Student: The target is the proteic killer suppression protein from Cytophagales, possibly just one domain of it: MIVSIRHSELKSLFEKGTARGLSRELKDSLLLWLSVIHAAKEPRDLSIAQVSVLEESSDSYRLTVHGVGTFSFRFVKGEIQELNYRQDQK

The starting design, our first baseline, is an 88-residue minibinder: NDEAIDNEPEPEATEGETGFEKQKRLAGRPARQDIRILKRAGAPRKYVQELREVVRQAKRSTTLEEIKRLFREILSTVVRYMEAVANQ

Folding the sequences together gives this model.
């Protein structure tokens, strides 16, 4: 369950469903992935659709989604904390 | 009437809202958003109808455990859709 988001546009998407400066296609993809991330009970729930979650350190994870970007977060006792996002440049 | 769910306005946070009321409000919103996304993408009707049922159940939910289960139902539906798209 997402409890905090560091990325301002992603936070706006999660809380309001709107964001400036994003194409509709990217916004739709982010919203779907946010639904999946929010519902996850454990990191393995995010290894889907040819995407794998990578543990970077204790309780810190990275989720790289081709064509969308990279999510980073802490996953502690069912809570996703400090969720961040970086858009793909290519 | 099923399509009316798709376009319902999102409920707003209220003053003095409990943690349960907040989680109930937040369960409906991502489901409605995912419905609209899947419809725009032309997804098979079964996925849209599963998410509509989540919205209906969230409206009448009375426990936090029901709400947590409903988030898992959203996950299940969206994952199956994403897998289907990825395997095409």

Where do they meet?

Tutor: The binder's second and fourth helices cover a mostly helical site, where the target's nonpolar Leu31, Leu32, Trp33, Val36 and Ala39 are flanked by its Asp28 and Asp45. Every structure and binding effect here is computed, not measured.

Student: What's the verdict on leucine in place of the binder's Val79?

Tutor: Indifferent: no real change in predicted binding. Valine touches the target's Ile48, and leucine adds Trp33 and Val36, but neighboring binder residues lose some packing. Valine stays.

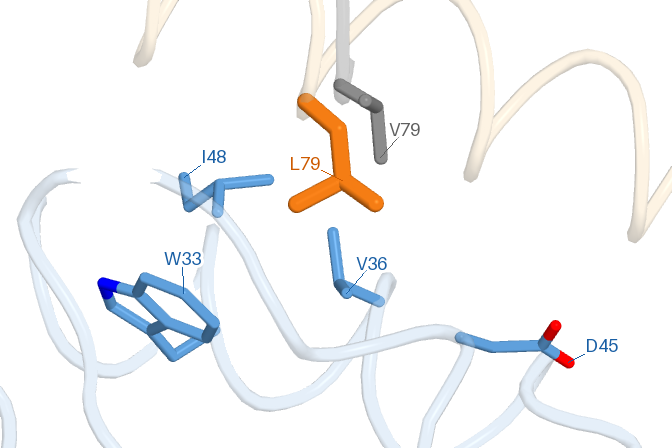
Leucine in place of Val79 near target Trp33, Val36 and Ile48, with the old side chain gray, the new one orange and target residues blue. These views use one predicted model apiece and draw its polar contacts as dashes; some don't hold up in repeat predictions, and the text doesn't count them.

Student: Do glutamate in place of Arg29 and methionine in place of Val79 improve on the baseline?

Tutor: No, the prediction is roughly equal. Glutamate gives up arginine's contacts with target Phe14 and Glu15, while methionine reaches beyond target Ile48 to Trp33, Val36 and Leu46. The effects may cancel, or both may be small.

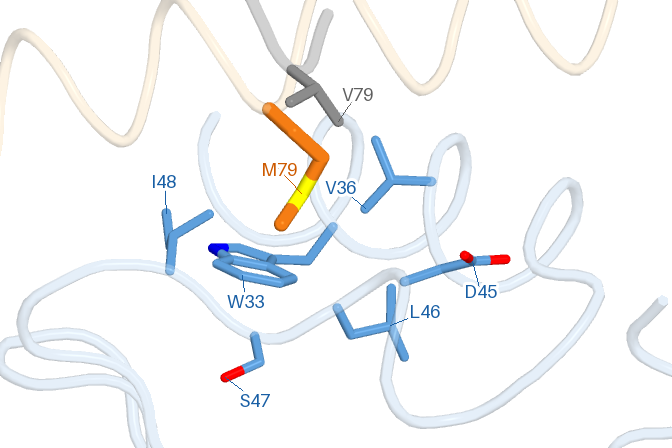
Methionine in place of Val79, with target Trp33, Val36, Leu46 and Ile48.

Student: Is there an affinity gain from valine in place of Leu38 with isoleucine in place of Met82?

Tutor: No, predicted affinity falls sharply. Both original residues touch target Leu32, and Met82 also lies against the target's Trp33 and Val36. The variant cannot be placed reliably, so its contacts offer no explanation.

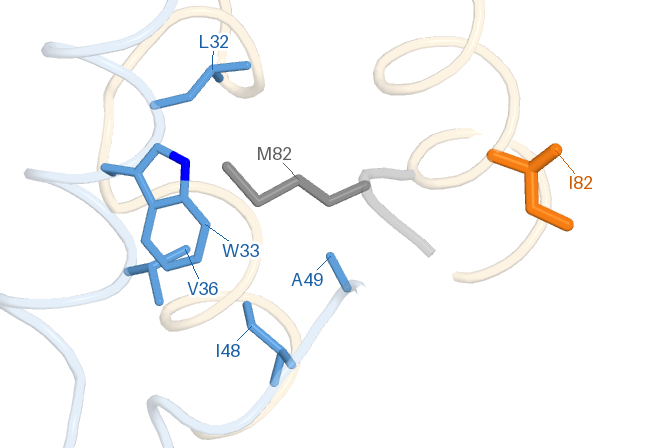
Isoleucine in place of Met82, overlaid on the baseline's pose beside target Leu32, Trp33 and Val36.

Student: How would you rate lysine in place of Gly28?

Tutor: Neutral, by the prediction. Neither residue makes lasting contact with the target.

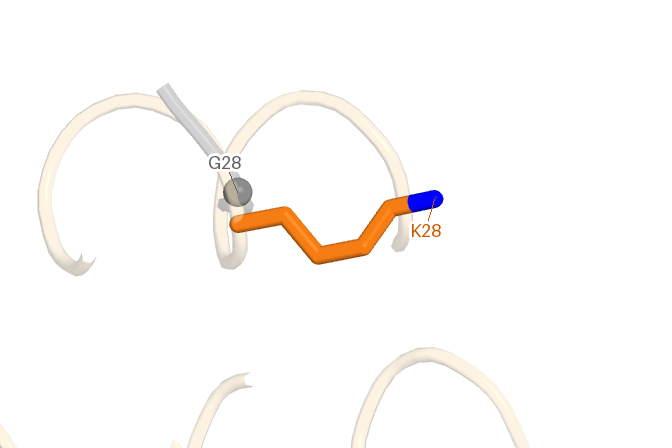
Lysine in place of Gly28, with no target residue near enough to draw.

Student: If built, would a variant with lysine in place of Ile37 beat the baseline?

Tutor: Probably not; it is predicted to fall far short. Isoleucine rests on target Asp28, Leu31 and Leu32, whereas the variant has no dependable bound arrangement. A charge is plausibly costly against those leucines, even with an aspartate nearby.

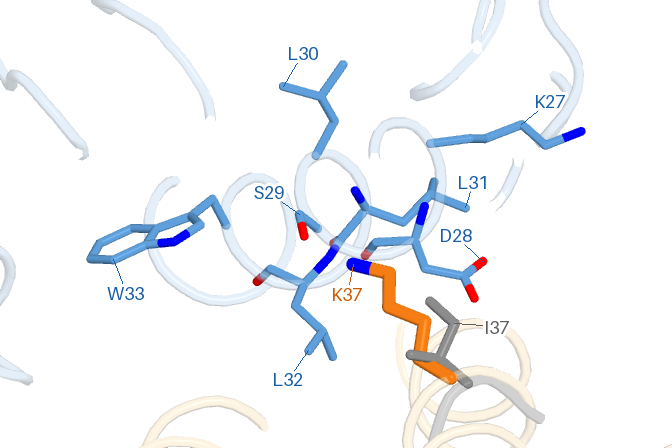
Lysine in place of Ile37, overlaid on the baseline's pose beside target Asp28, Leu31 and Leu32.

Student: What's the verdict on alanine in place of Val78?

Tutor: Unfavorable: much weaker predicted binding. Valine sits against target Leu32 and Val36, which alanine only grazes, and the binder's Ile37 and Leu38 also lose Leu32. A lone methyl group seems too small to cover this nonpolar patch.

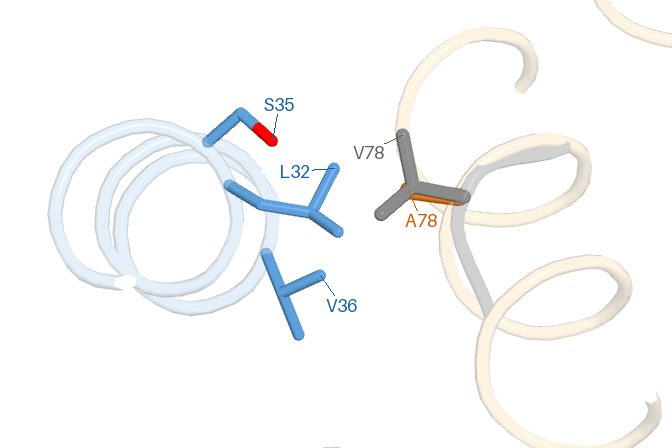
Alanine in place of Val78, with target Leu32, Ser35 and Val36.

Student: Is valine in place of Arg40, with asparagine in place of Leu75, an improvement?

Tutor: No, a predicted step backward. Position 40 loses its salt bridge to target Asp28, and position 75 keeps target Ala39 but loses Val36. The bridge from binder Arg72 to target Asp45 also disappears. Either substitution could be responsible.

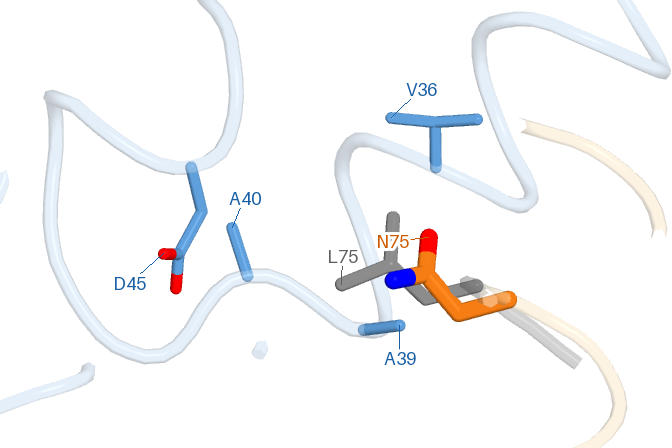
Asparagine in place of Leu75, with target Val36, Ala39 and Asp45.

Student: Do valine in place of Ile37 and tyrosine in place of Leu75 raise affinity?

Tutor: Yes, predicted affinity improves greatly, and both enter the baseline. Valine keeps isoleucine's partners. Tyrosine retains target Val36 and Ala39 and reaches Asp45, hydrogen-bonding to its backbone. A ring tipped with a hydroxyl may suit this border between nonpolar and polar surface, though neither substitution is tested alone.

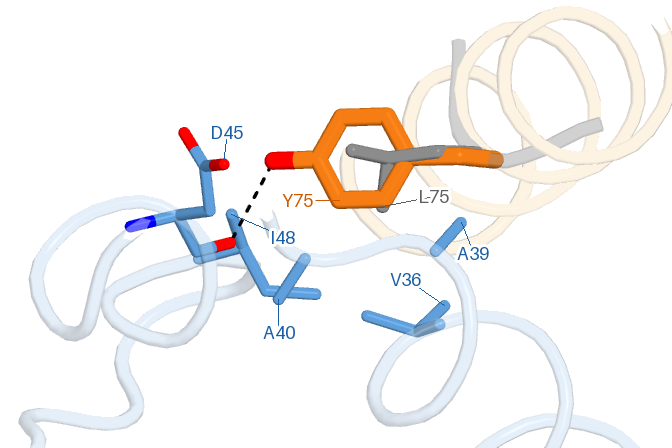
Tyrosine in place of Leu75, with target Val36, Ala39 and Asp45.

Student: Rate valine in place of Met82 together with tyrosine in place of Glu83.

Tutor: Harmful to predicted binding. Valine loses methionine's packing against target Leu32, Trp33 and Val36, while tyrosine preserves the backbone hydrogen bond to target Ala49 and adds Ile48. Lost reach at position 82 is a plausible cause, but the pairing leaves that open.

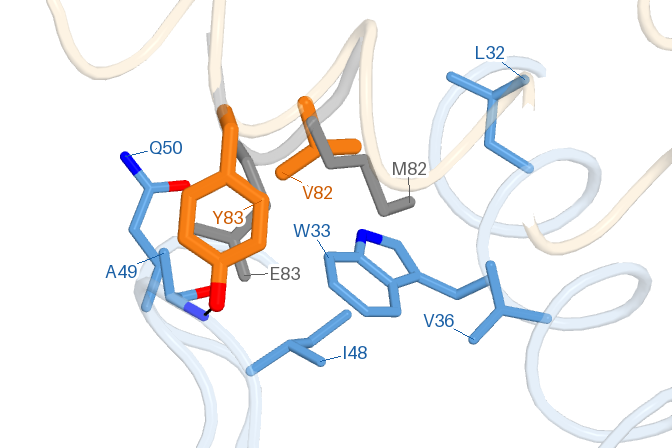
Valine in place of Met82 and tyrosine in place of Glu83, with target Trp33, Val36, Ile48 and Ala49.

Student: Would tyrosine in place of Asp34 beat the baseline?

Tutor: Probably not; it is expected to bind far more weakly. Aspartate touches target Leu32 and hydrogen-bonds to Ser35. Tyrosine bonds to the backbone of target Leu31 and Ser35, but the binder's Leu38, Arg72 and Val78 each lose some packing. The bulky ring may disturb the surrounding fit.

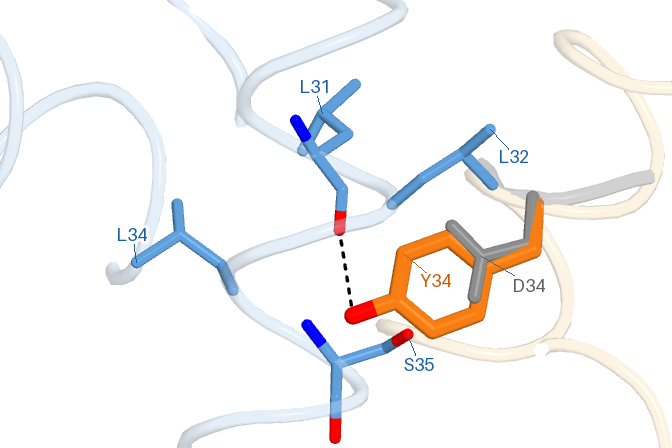
Tyrosine in place of Asp34, with target Leu31, Leu32 and Ser35.

Student: What's the verdict on methionine in place of Val37 plus tyrosine in place of Arg72?

Tutor: Unfavorable: much weaker modelled binding. Methionine loses target Leu31, and tyrosine forfeits arginine's salt bridge to target Asp45 and its hydrogen bond to the Ala39 backbone. Their shares of the damage cannot be separated.

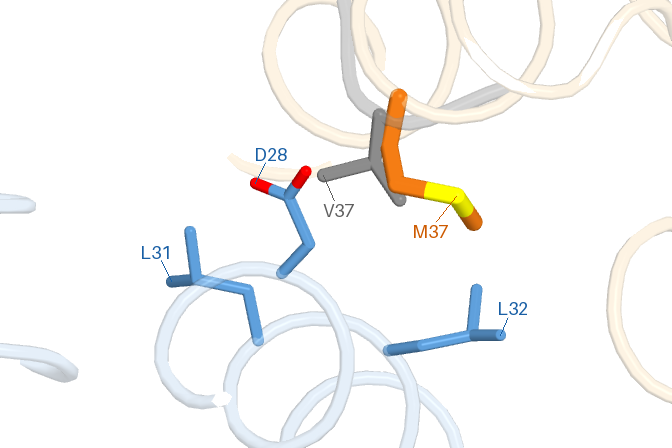
Methionine in place of Val37, with target Asp28, Leu31 and Leu32.

Student: Is methionine in place of Pro30 predicted to be an improvement?

Tutor: Yes, an improvement, and it joins the baseline. Proline only brushes target Ser35, while methionine lies against Phe14, Ser35 and His38. The binder's Leu26 now meets that phenylalanine and histidine too, and its Gln23 meets target Met1. The long, flexible side chain probably extends the covered surface, and removing proline may also help the helix.

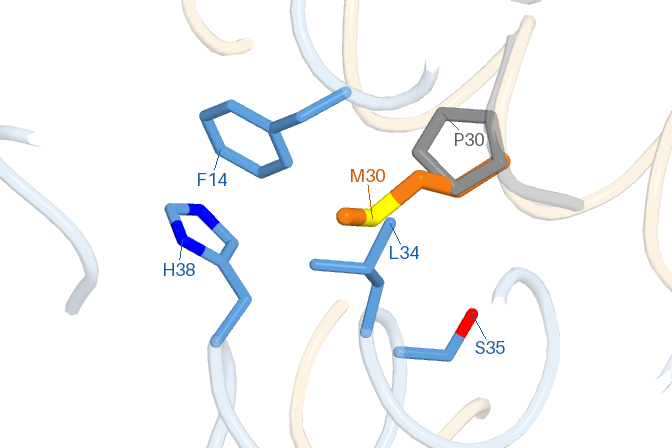
Methionine in place of Pro30, with target Phe14, Ser35 and His38.

Student: Is isoleucine in place of Leu26 a gain-of-affinity substitution?

Tutor: No, computed affinity is about unchanged. Isoleucine keeps target Phe14 and loses His38, suggesting that this histidine contact is dispensable.

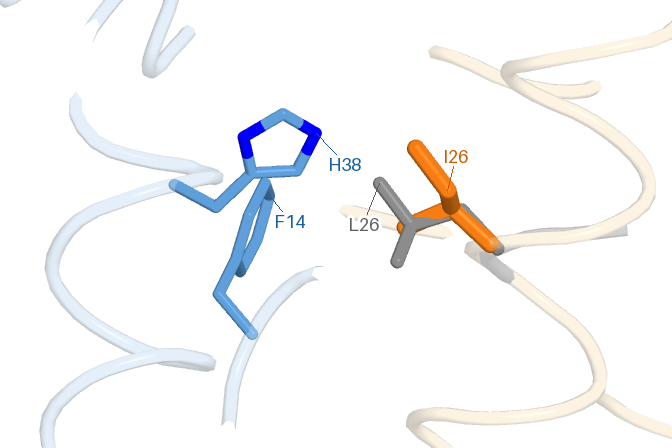
Isoleucine in place of Leu26, with target Phe14 and His38.

Student: How does tyrosine in place of Val37 rate?

Tutor: Most likely neutral for predicted binding. Tyrosine holds target Asp28 and Leu32 but loses Leu31. Elsewhere, binder Lys22 gains a salt bridge to target Glu15 while some packing is lost. Valine stays.

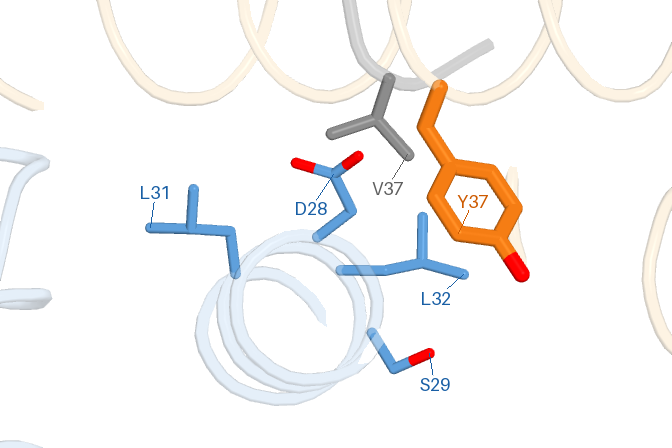
Tyrosine in place of Val37, with target Asp28, Leu31 and Leu32.

Student: Would leucine in place of Asp34 with arginine in place of Tyr75 outdo the baseline?

Tutor: Probably not; they are predicted to be even. Leucine trades the hydrogen bond to target Ser35 for contact with Leu31. Arginine loses target Val36 but keeps Ala39 and the bond to the Asp45 backbone, so a long hydrogen-bond donor may be what matters there.

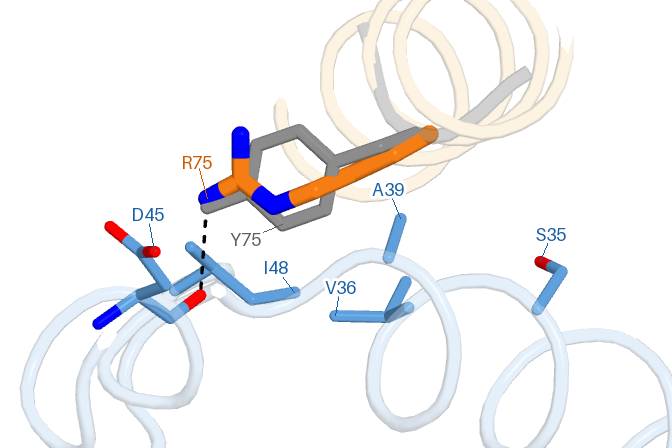
Arginine in place of Tyr75, with target Val36, Ala39 and Asp45.

Student: And the verdict on asparagine in place of Leu38?

Tutor: Indifferent: predicted binding hardly moves. Asparagine only skims target Leu32, so leucine's closer contact apparently adds little.

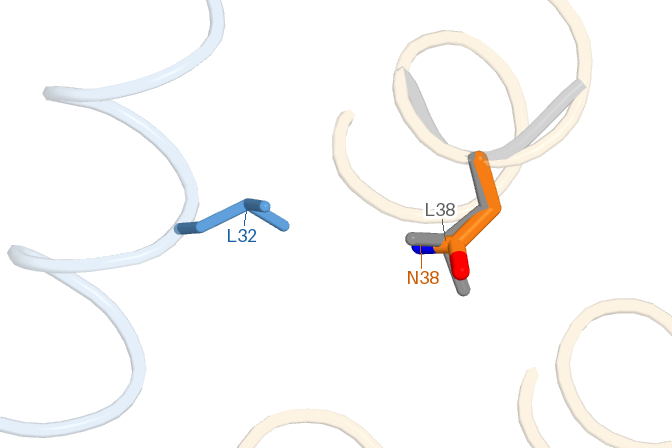
Asparagine in place of Leu38, with target Leu32.

Student: Do lysine in place of Arg25 and valine in place of Leu38 improve things?

Tutor: No, they are modelled as roughly equal to the baseline. Lysine drops a faint contact with target Glu15, and valine scarcely reaches target Leu32. This tolerance points to isoleucine at 82 as the problem in the earlier pairing with valine at 38, although the baseline has since changed.

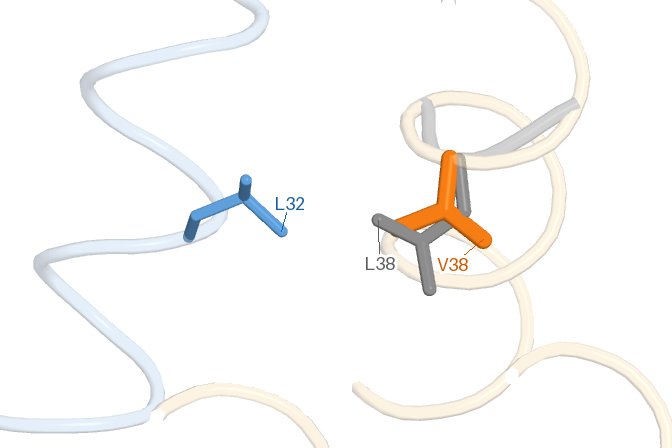
Valine in place of Leu38, with target Leu32.

Student: Does affinity rise with leucine in place of both Arg29 and Arg40?

Tutor: No, expected affinity stays about the same. Position 29 loses its hydrogen bonds to the backbone of target Phe14 and Glu15, and position 40 loses its bridge to target Asp28. Removing a positive charge near the target's Arg24 might compensate.

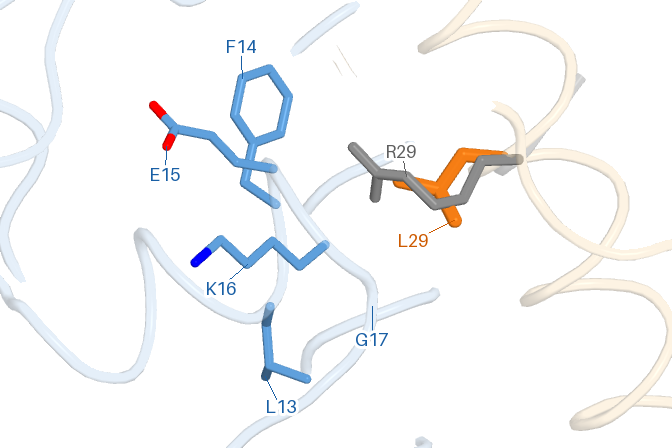
Leucine in place of Arg29, with target Phe14, Glu15 and Lys16.

Student: Rate leucine in place of Ile74.

Tutor: Neutral, the prediction suggests. Leucine sits more closely against target Ser35, but some packing elsewhere slips, and isoleucine stays.

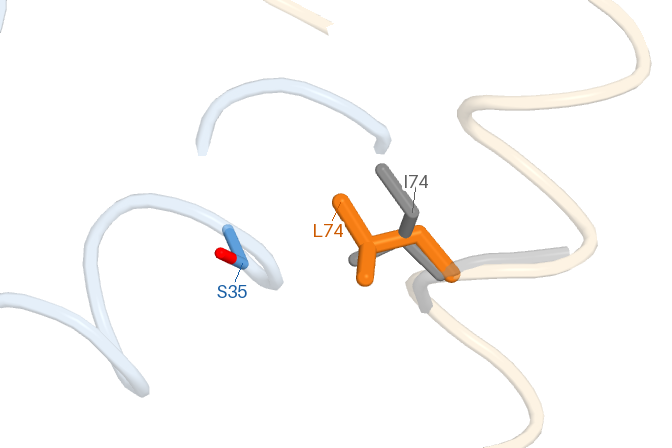
Leucine in place of Ile74, with target Ser35.

Student: Which design comes out best overall?

Tutor: The one with methionine in place of Pro30, valine in place of Ile37 and tyrosine in place of Leu75, predicted to bind far better than the start: NDEAIDNEPEPEATEGETGFEKQKRLAGRMARQDIRVLKRAGAPRKYVQELREVVRQAKRSTTLEEIKRLFREIYSTVVRYMEAVANQ

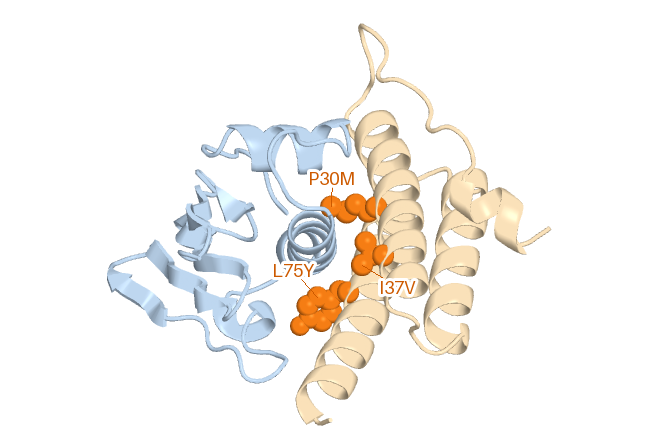
The final complex, with the target pale blue, the binder pale orange and the substituted Met30, Val37 and Tyr75 side chains as orange spheres.

Student: So what does this target want from a binder?

Tutor: The predictions favor nonpolar cover over the target's Leu31, Leu32, Trp33 and Val36, supplied by the binder's Val37, Val78 and Met82. They favor extending that cover toward target Phe14 and His38 with methionine at 30. Near target Asp45, they appear to favor a long hydrogen-bond donor at 75 and arginine at 72, though that evidence comes from paired substitutions. Binder positions 25, 26, 28, 29, 38, 74 and 79 tolerate the replacements tried in at least one variant, without benefit.

They argue against lysine at 37, alanine at 78, tyrosine at 34 and, less certainly, short branched side chains at 82. An added contact does not by itself improve predicted binding, so check what the neighboring residues lose.